Biochemist: The target is a DUF7674 domain-containing protein from Bradyrhizobium.

Target sequence: MGDLHRSIFLKELKDTFPDLTTAINAQHGLLHLEMGVFAGFVQRAITLGNTKDVASCFKLAEKYYRDGNDHLKNAIGVSFIEHLDLRNARWAWELLGSVLKREYLQLVDAGMAKSLPYL

Starting minibinder: MSEIERLIDELYEAKDRLRELVKEAEAEGRLSPEILEGAQIWNDDLDYKIEEAKKALAEGDDSIVDDTRDFLEDIKRGMEFNLA

Backbone model:
Amino acid sequence: MGDLHRSIFLKELKDTFPDLTTAINAQHGLLHLEMGVFAGFVQRAITLGNTKDVASCFKLAEKYYRDGNDHLKNAIGVSFIEHLDLRNARWAWELLGSVLKREYLQLVDAGMAKSLPYL
Amino acid sequence: MSEIERLIDELYEAKDRLRELVKEAEAEGRLSPEILEGAQIWNDDLDYKIEEAKKALAEGDDSIVDDTRDFLEDIKRGMEFNLA
Repeated sequence: MGDLHRSIFLKELKDTFPDLTTAINAQHGLLHLEMGVFAGFVQRAITLGNTKDVASCFKLAEKYYRDGNDHLKNAIGVSFIEHLDLRNARWAWELLGSVLKREYLQLVDAGMAKSLPYL
Repeated sequence: MSEIERLIDELYEAKDRLRELVKEAEAEGRLSPEILEGAQIWNDDLDYKIEEAKKALAEGDDSIVDDTRDFLEDIKRGMEFNLA
């Protein structure tokens, strides 16, 4: 299992969604803030019902959560997954990978993420 | 000197600069836990980029040059903004 790191994640994110580049760069290299930009983009895509963008983002997050170094795993947990609001978006929950579903449910059990009415 | 060799030198210089900036910020009481974590992440990124560049040099693989330059720009801006 390789240790994917921050710079590889950011490159793939910017290559996939070039319009995020300016907002990501404005975080001045701080991973948790850069991840916050990504989380905000995903939440807007969920609100707009953009299933294609949500699916792509969830696949990206799953890849880097599985194969990322400890810094990246932690940022995806506390700065991305914890902040998702999926209460009105069962379709988005269905797109979330199994590893991140488990992480989300653990955060619900810890009182850190919002419980889902449809589960 | 090849471009990859120059980039390896720049990566080591950035690593040294990062160490000095952290030391100065700590001595002056300007090093928050959030900035310290950011610096630790940048240091680990630098280690990865150094190993990647050494492998590319050994293989004669210039494909990483543009990404490494972009990374160095990103890191240097972050260090200047947060630590200088």

Structural biologist: All structures and effects here are computed predictions, and real binding may differ.

Biochemist: The first round mutates the binder from K to E at position 55 and F to H at position 81. What happens?

Structural biologist: Computed binding goes up, and this becomes the baseline. Histidine 81 rests against target H28, as phenylalanine did, while position 55 has no lasting target contact either way. These contacts don't explain the gain.

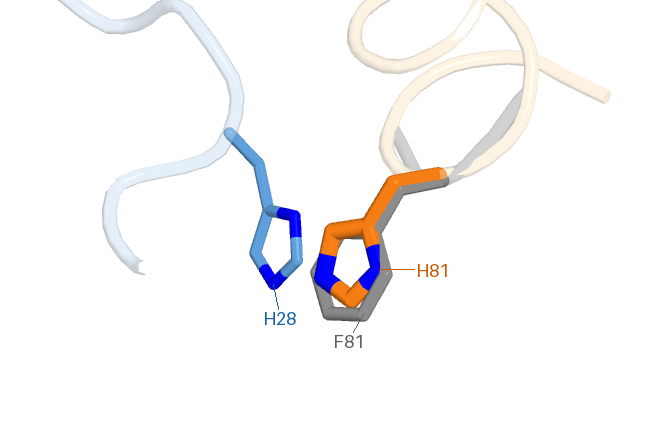
F to H at position 81 beside target H28, with the old side chain gray, the new one orange and the target blue. Only one of the repeated predictions is pictured each time, with dashes for its possible hydrogen bonds; some don't hold up in repeat predictions, and the text doesn't count them.

Biochemist: What about D to Q at position 45 with G to H at position 78?

Structural biologist: The pair is predicted to weaken binding, so the baseline stays. Aspartate 45 lay against target H5 and R6, forming a salt bridge and a backbone hydrogen bond with that arginine. The binder now sits differently, and neither new residue holds a contact. Losing the charge may matter, as may adding bulk where glycine grazed target H28.

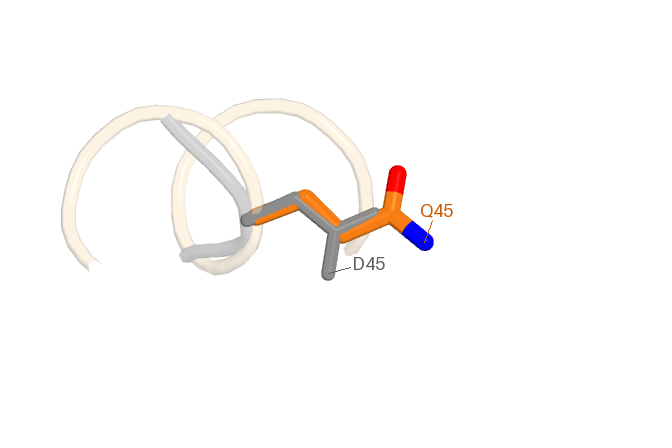
D to Q at position 45, with the old binder laid onto the new pose and no target residue near enough to draw.

Biochemist: And Q to E at position 40 with F to M at position 71?

Structural biologist: They are predicted to stabilize the complex, and both are kept. Position 40 still brushes target H71, and methionine replaces phenylalanine against target S7. Binder D45 gains a hydrogen bond to that serine, while binder D74 switches its salt bridge from target K14 to R6, near the like-charged target E34. Flexible methionine may let its neighbours settle, but neither mutation is tested alone.

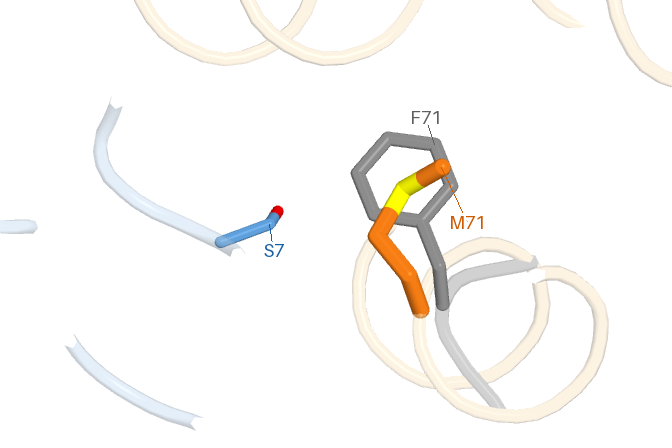
F to M at position 71, beside target S7.

Biochemist: Next, I to E at position 41 and W to F at position 42?

Structural biologist: Computed binding goes down sharply, and both are dropped. Isoleucine nestled against target R6, L31 and H71; tryptophan covered target G29 and L30 and hydrogen-bonded to the glycine's backbone. The variant cannot be placed reliably. Burying a charge could be costly, and phenylalanine lacks tryptophan's hydrogen-bond donor.

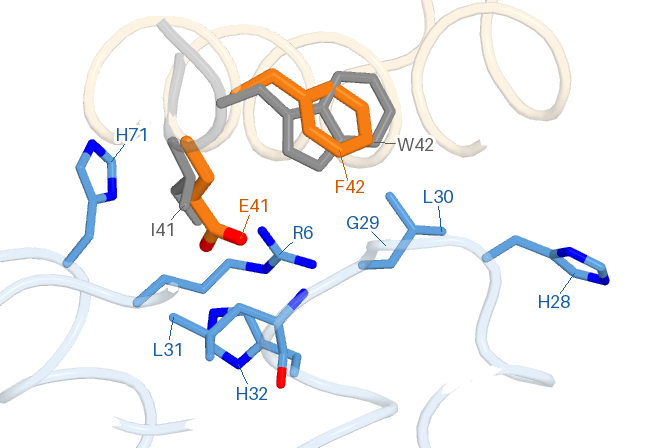
I to E at position 41 and W to F at position 42, laid onto the earlier pose beside target R6, G29, L30, L31 and H71.

Biochemist: How about W to Q at position 42 and N to M at position 82?

Structural biologist: These are predicted to be very harmful and are discarded. Both original residues leaned on target L30 and hydrogen-bonded to that loop's backbone, tryptophan at target G29 and asparagine at target H28. No trustworthy pose emerges, perhaps because two grips on one loop change together.

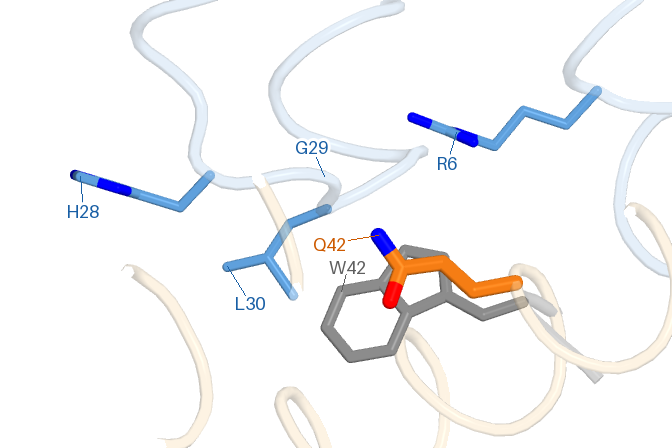
W to Q at position 42, with target R6, H28, G29 and L30.

Biochemist: What does G to A at position 78 do?

Structural biologist: Computed binding hardly moves, so the baseline stands. Glycine skimmed target H28, and alanine also skims target G29. A methyl group seems tolerable, although binder D74 loses its bridge to target R6 and binder N82 slips off target L30.

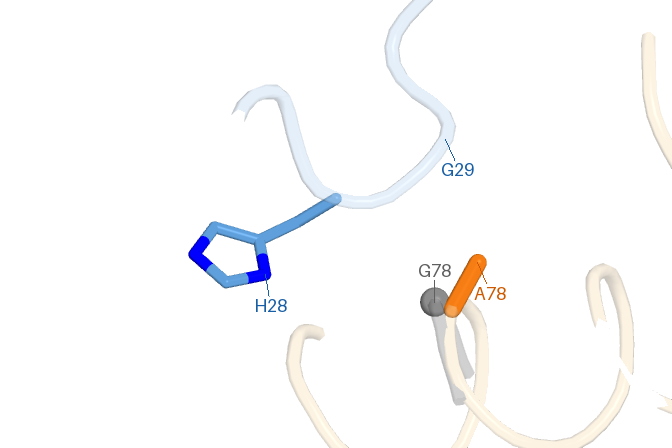
G to A at position 78, near target H28 and G29.

Biochemist: And A to L at position 53?

Structural biologist: It is predicted to be harmless, but isn't kept. Neither side chain steadily engages the target, and binder D45 loses its hydrogen bond to target S7 without evident cost.

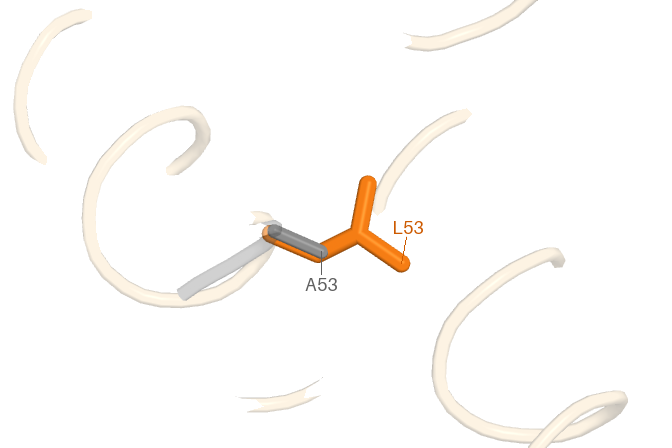
A to L at position 53, with no target residue close enough to show.

Biochemist: Then D to W at position 45 with H to L at position 81?

Structural biologist: That is predicted to destabilize the complex severely, and the baseline remains. Aspartate held target R6 and S7 through polar contacts, and histidine touched target H28. The variant has no dependable pose. A bulky, uncharged ring probably suits the aspartate's site poorly, though leucine may contribute.

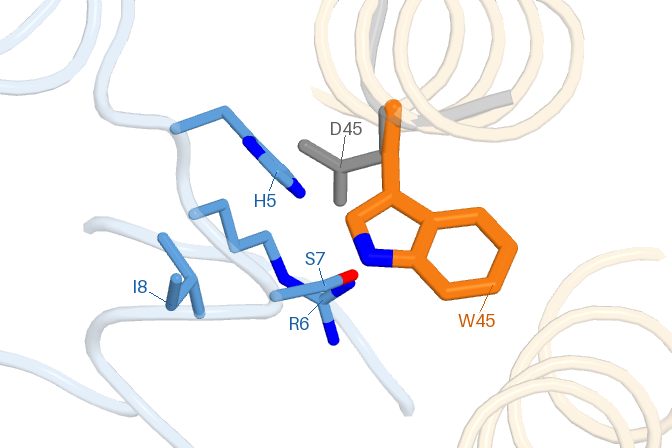
D to W at position 45, laid onto the earlier pose beside target H5, R6, S7 and I8.

Biochemist: What follows from E to A at position 40 and I to L at position 75?

Structural biologist: Computed binding goes down, so neither stays. Position 40 still grazes target H71, but position 75 loses its faint contact with target R6. Binder M71 leaves target S7, and binder D74 swaps target R6 for K14. These shifts may outweigh a hydrogen bond gained between binder D44 and target H71.

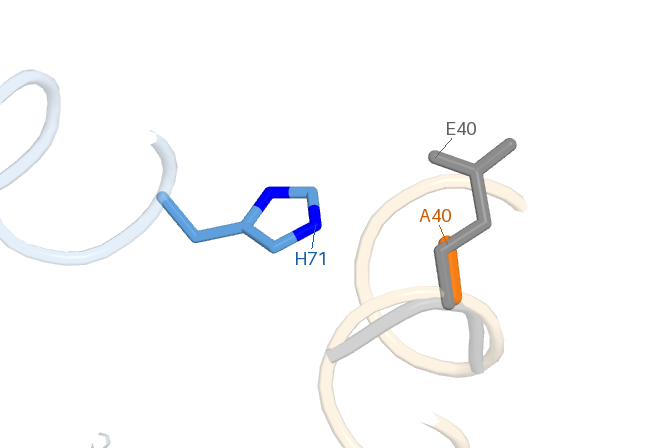
E to A at position 40, beside target H71.

Biochemist: And K to I at position 49?

Structural biologist: This is predicted to strengthen binding and joins the baseline. Lysine scarcely reached target H5, whereas isoleucine sits against it, suggesting that a compact hydrophobic group suits the ring. Binder D45 gives up that histidine but gains a hydrogen bond to the backbone of target S7, and binder D44 now presses against and hydrogen-bonds to target H71.

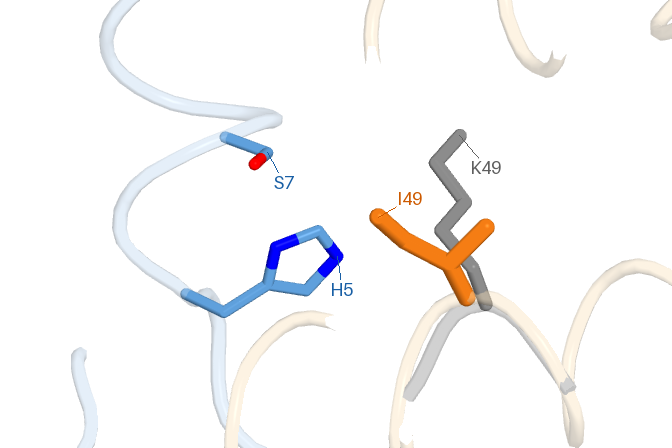
K to I at position 49, with target H5 and S7.

Biochemist: What about E to M at position 40 and E to H at position 52?

Structural biologist: Computed binding stays level, and the baseline holds. Position 40 remains at the fringe of target H71. Position 52 loses its hydrogen bond to target H5, which therefore looks dispensable.

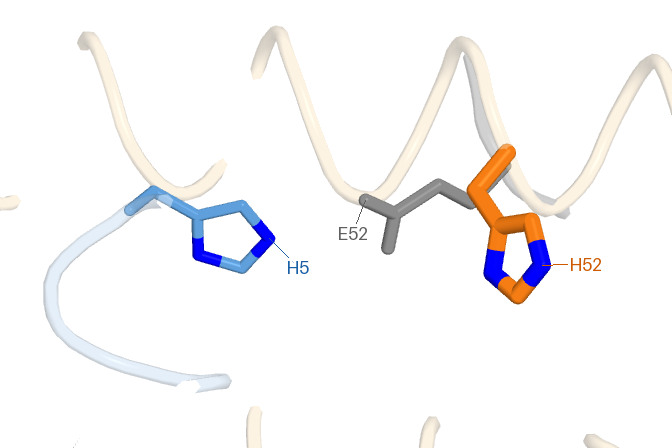
E to H at position 52, near target H5.

Biochemist: Next, I to T at position 41 with E to L at position 52?

Structural biologist: Together they are predicted to be harmful and are left out. Threonine keeps isoleucine's partners, target R6, L31 and H71, but offers less nonpolar surface. Leucine loses the hydrogen bond to target H5 and just brushes target I8, while binder D44 lets go of target H71. Since position 52 tolerated histidine, threonine is the likelier cause, though unproven.

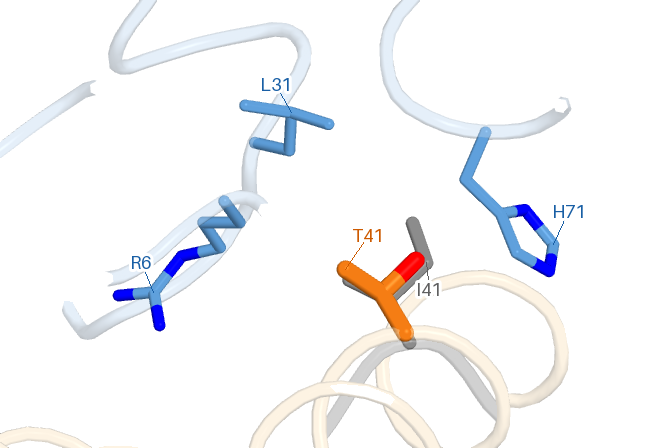
I to T at position 41, among target R6, L31 and H71.

Biochemist: And Y to M at position 48 with E to R at position 51?

Structural biologist: Computed binding is much the same, so neither is adopted. Methionine retains tyrosine's contacts with target D3 and H5 but not G2 and N69, suggesting those two add little. Position 51 has no steady partner in either form.

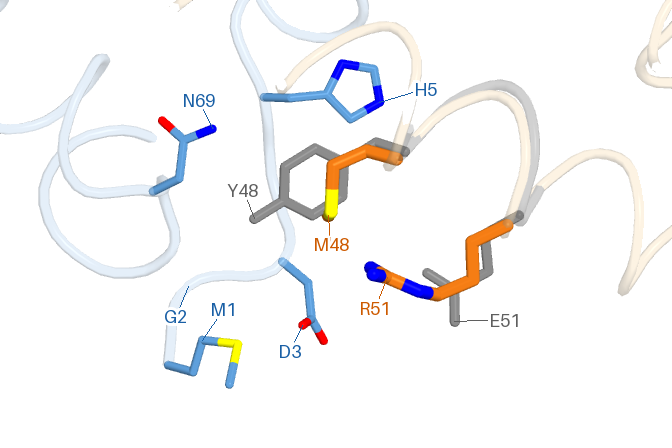
Y to M at position 48 and E to R at position 51, with target G2, D3, H5 and N69.

Biochemist: How do E to K at position 37 and M to F at position 71 fare?

Structural biologist: They are predicted to be harmless, leaving the baseline in place. Position 37 trades its hydrogen bond to target H32 for a glancing contact with target H71. Phenylalanine covers target S7, I8 and K11 like methionine, and adds target H5, so methionine itself seems inessential.

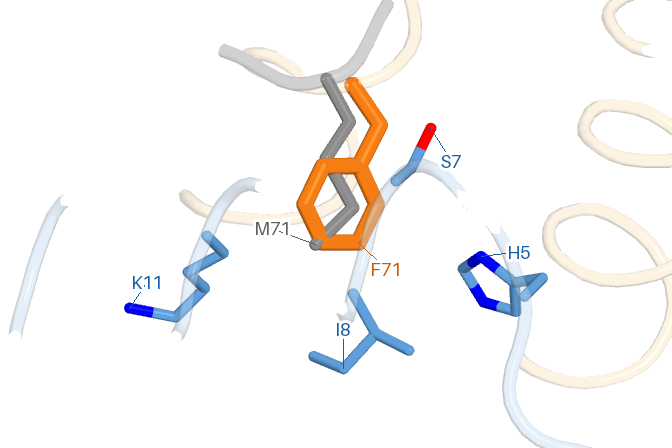
M to F at position 71, with target H5, S7, I8 and K11.

Biochemist: Then E to Y at position 34 and E to Q at position 40?

Structural biologist: Computed binding holds steady, and neither is retained. Glutamate 34 only skimmed target L30, while tyrosine lies on target L30 and L33, without apparent benefit. Position 40 still brushes target H71.

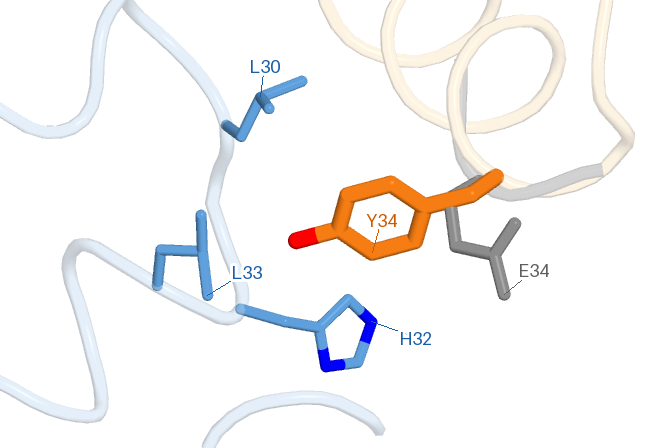
E to Y at position 34, beside target L30, H32 and L33.

Biochemist: What about E to D at position 40?

Structural biologist: Computed binding is essentially unchanged, as is the baseline. The shorter acid touches target H71 just as lightly.

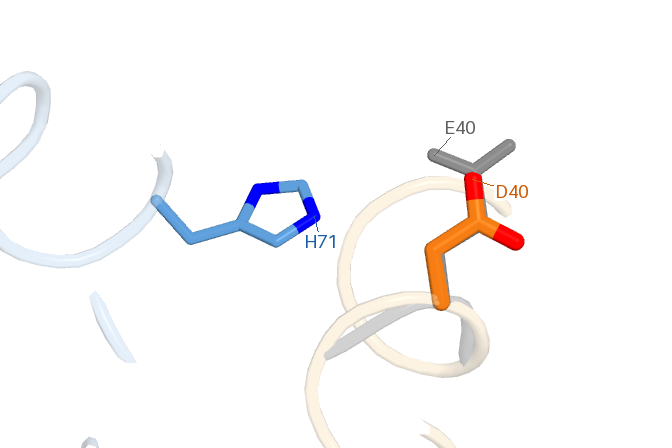
E to D at position 40, near target H71.

Biochemist: And H to Y at position 81?

Structural biologist: The swap is predicted to be harmless, but histidine stays. Either ring rests on target H28, which seems to accept several aromatic partners.

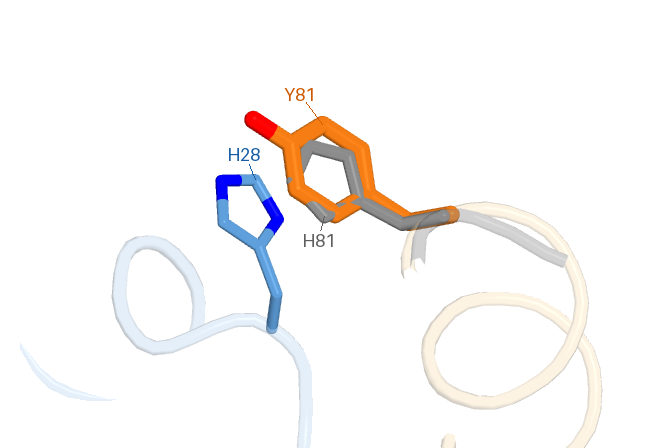
H to Y at position 81, beside target H28.

Biochemist: What happens with I to E at position 41 and M to E at position 71?

Structural biologist: They are predicted to weaken binding greatly and are rejected. Position 41 keeps target L31 and H71 but loses R6; position 71 keeps target S7 but loses I8 and K11. Binder E52 also loses its hydrogen bond to target H5. Both mutations put charge where nonpolar side chains sat, probably at a cost in shedding water.

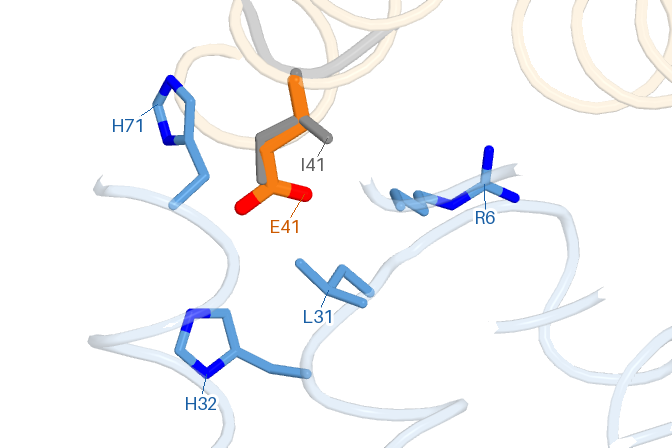
I to E at position 41, with target R6, L31, H32 and H71.

Biochemist: And E to A at position 37 with D to T at position 44?

Structural biologist: Computed binding barely shifts, so the baseline stands. Alanine gives up the hydrogen bond to target H32, while threonine preserves aspartate's packing and hydrogen bond with target H71. Charge seems unnecessary at position 44.

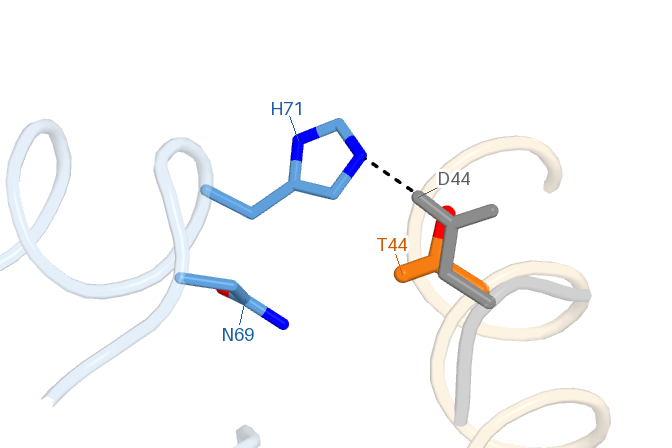
D to T at position 44, beside target N69 and H71.

Biochemist: Which design comes out best overall?

Structural biologist: The baseline from round ten, with computed binding far above the start. It carries Q to E at position 40, K to I at 49, K to E at 55, F to M at 71 and F to H at 81.

Final sequence: MSEIERLIDELYEAKDRLRELVKEAEAEGRLSPEILEGAEIWNDDLDYIIEEAKEALAEGDDSIVDDTRDMLEDIKRGMEHNLA

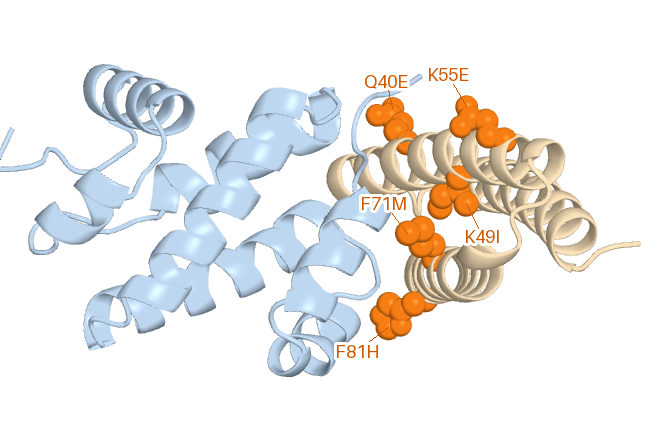
The final complex, with the target pale blue, the binder pale orange and side chains that differ from the start as orange spheres.

Biochemist: So what does this target want from a binder?

Structural biologist: The predictions favor nonpolar packing supported by a few polar anchors. Binder I41 fits against target R6, L31 and H71, binder I49 against target H5, and methionine or phenylalanine at position 71 against target S7, I8 and K11. The likely anchors are a small acid at position 45 for target R6 and S7, and binder W42 and N82 for the target's backbone at G29 and H28. A ring suits position 81, and a small hydrogen-bonding group position 44, while positions 34, 37, 40 and 48 tolerate changes.

The predictions disfavor acids at positions 41 and 71, a smaller polar residue at 41, and replacing binder D45 or W42, though each of those lessons rests on paired mutations.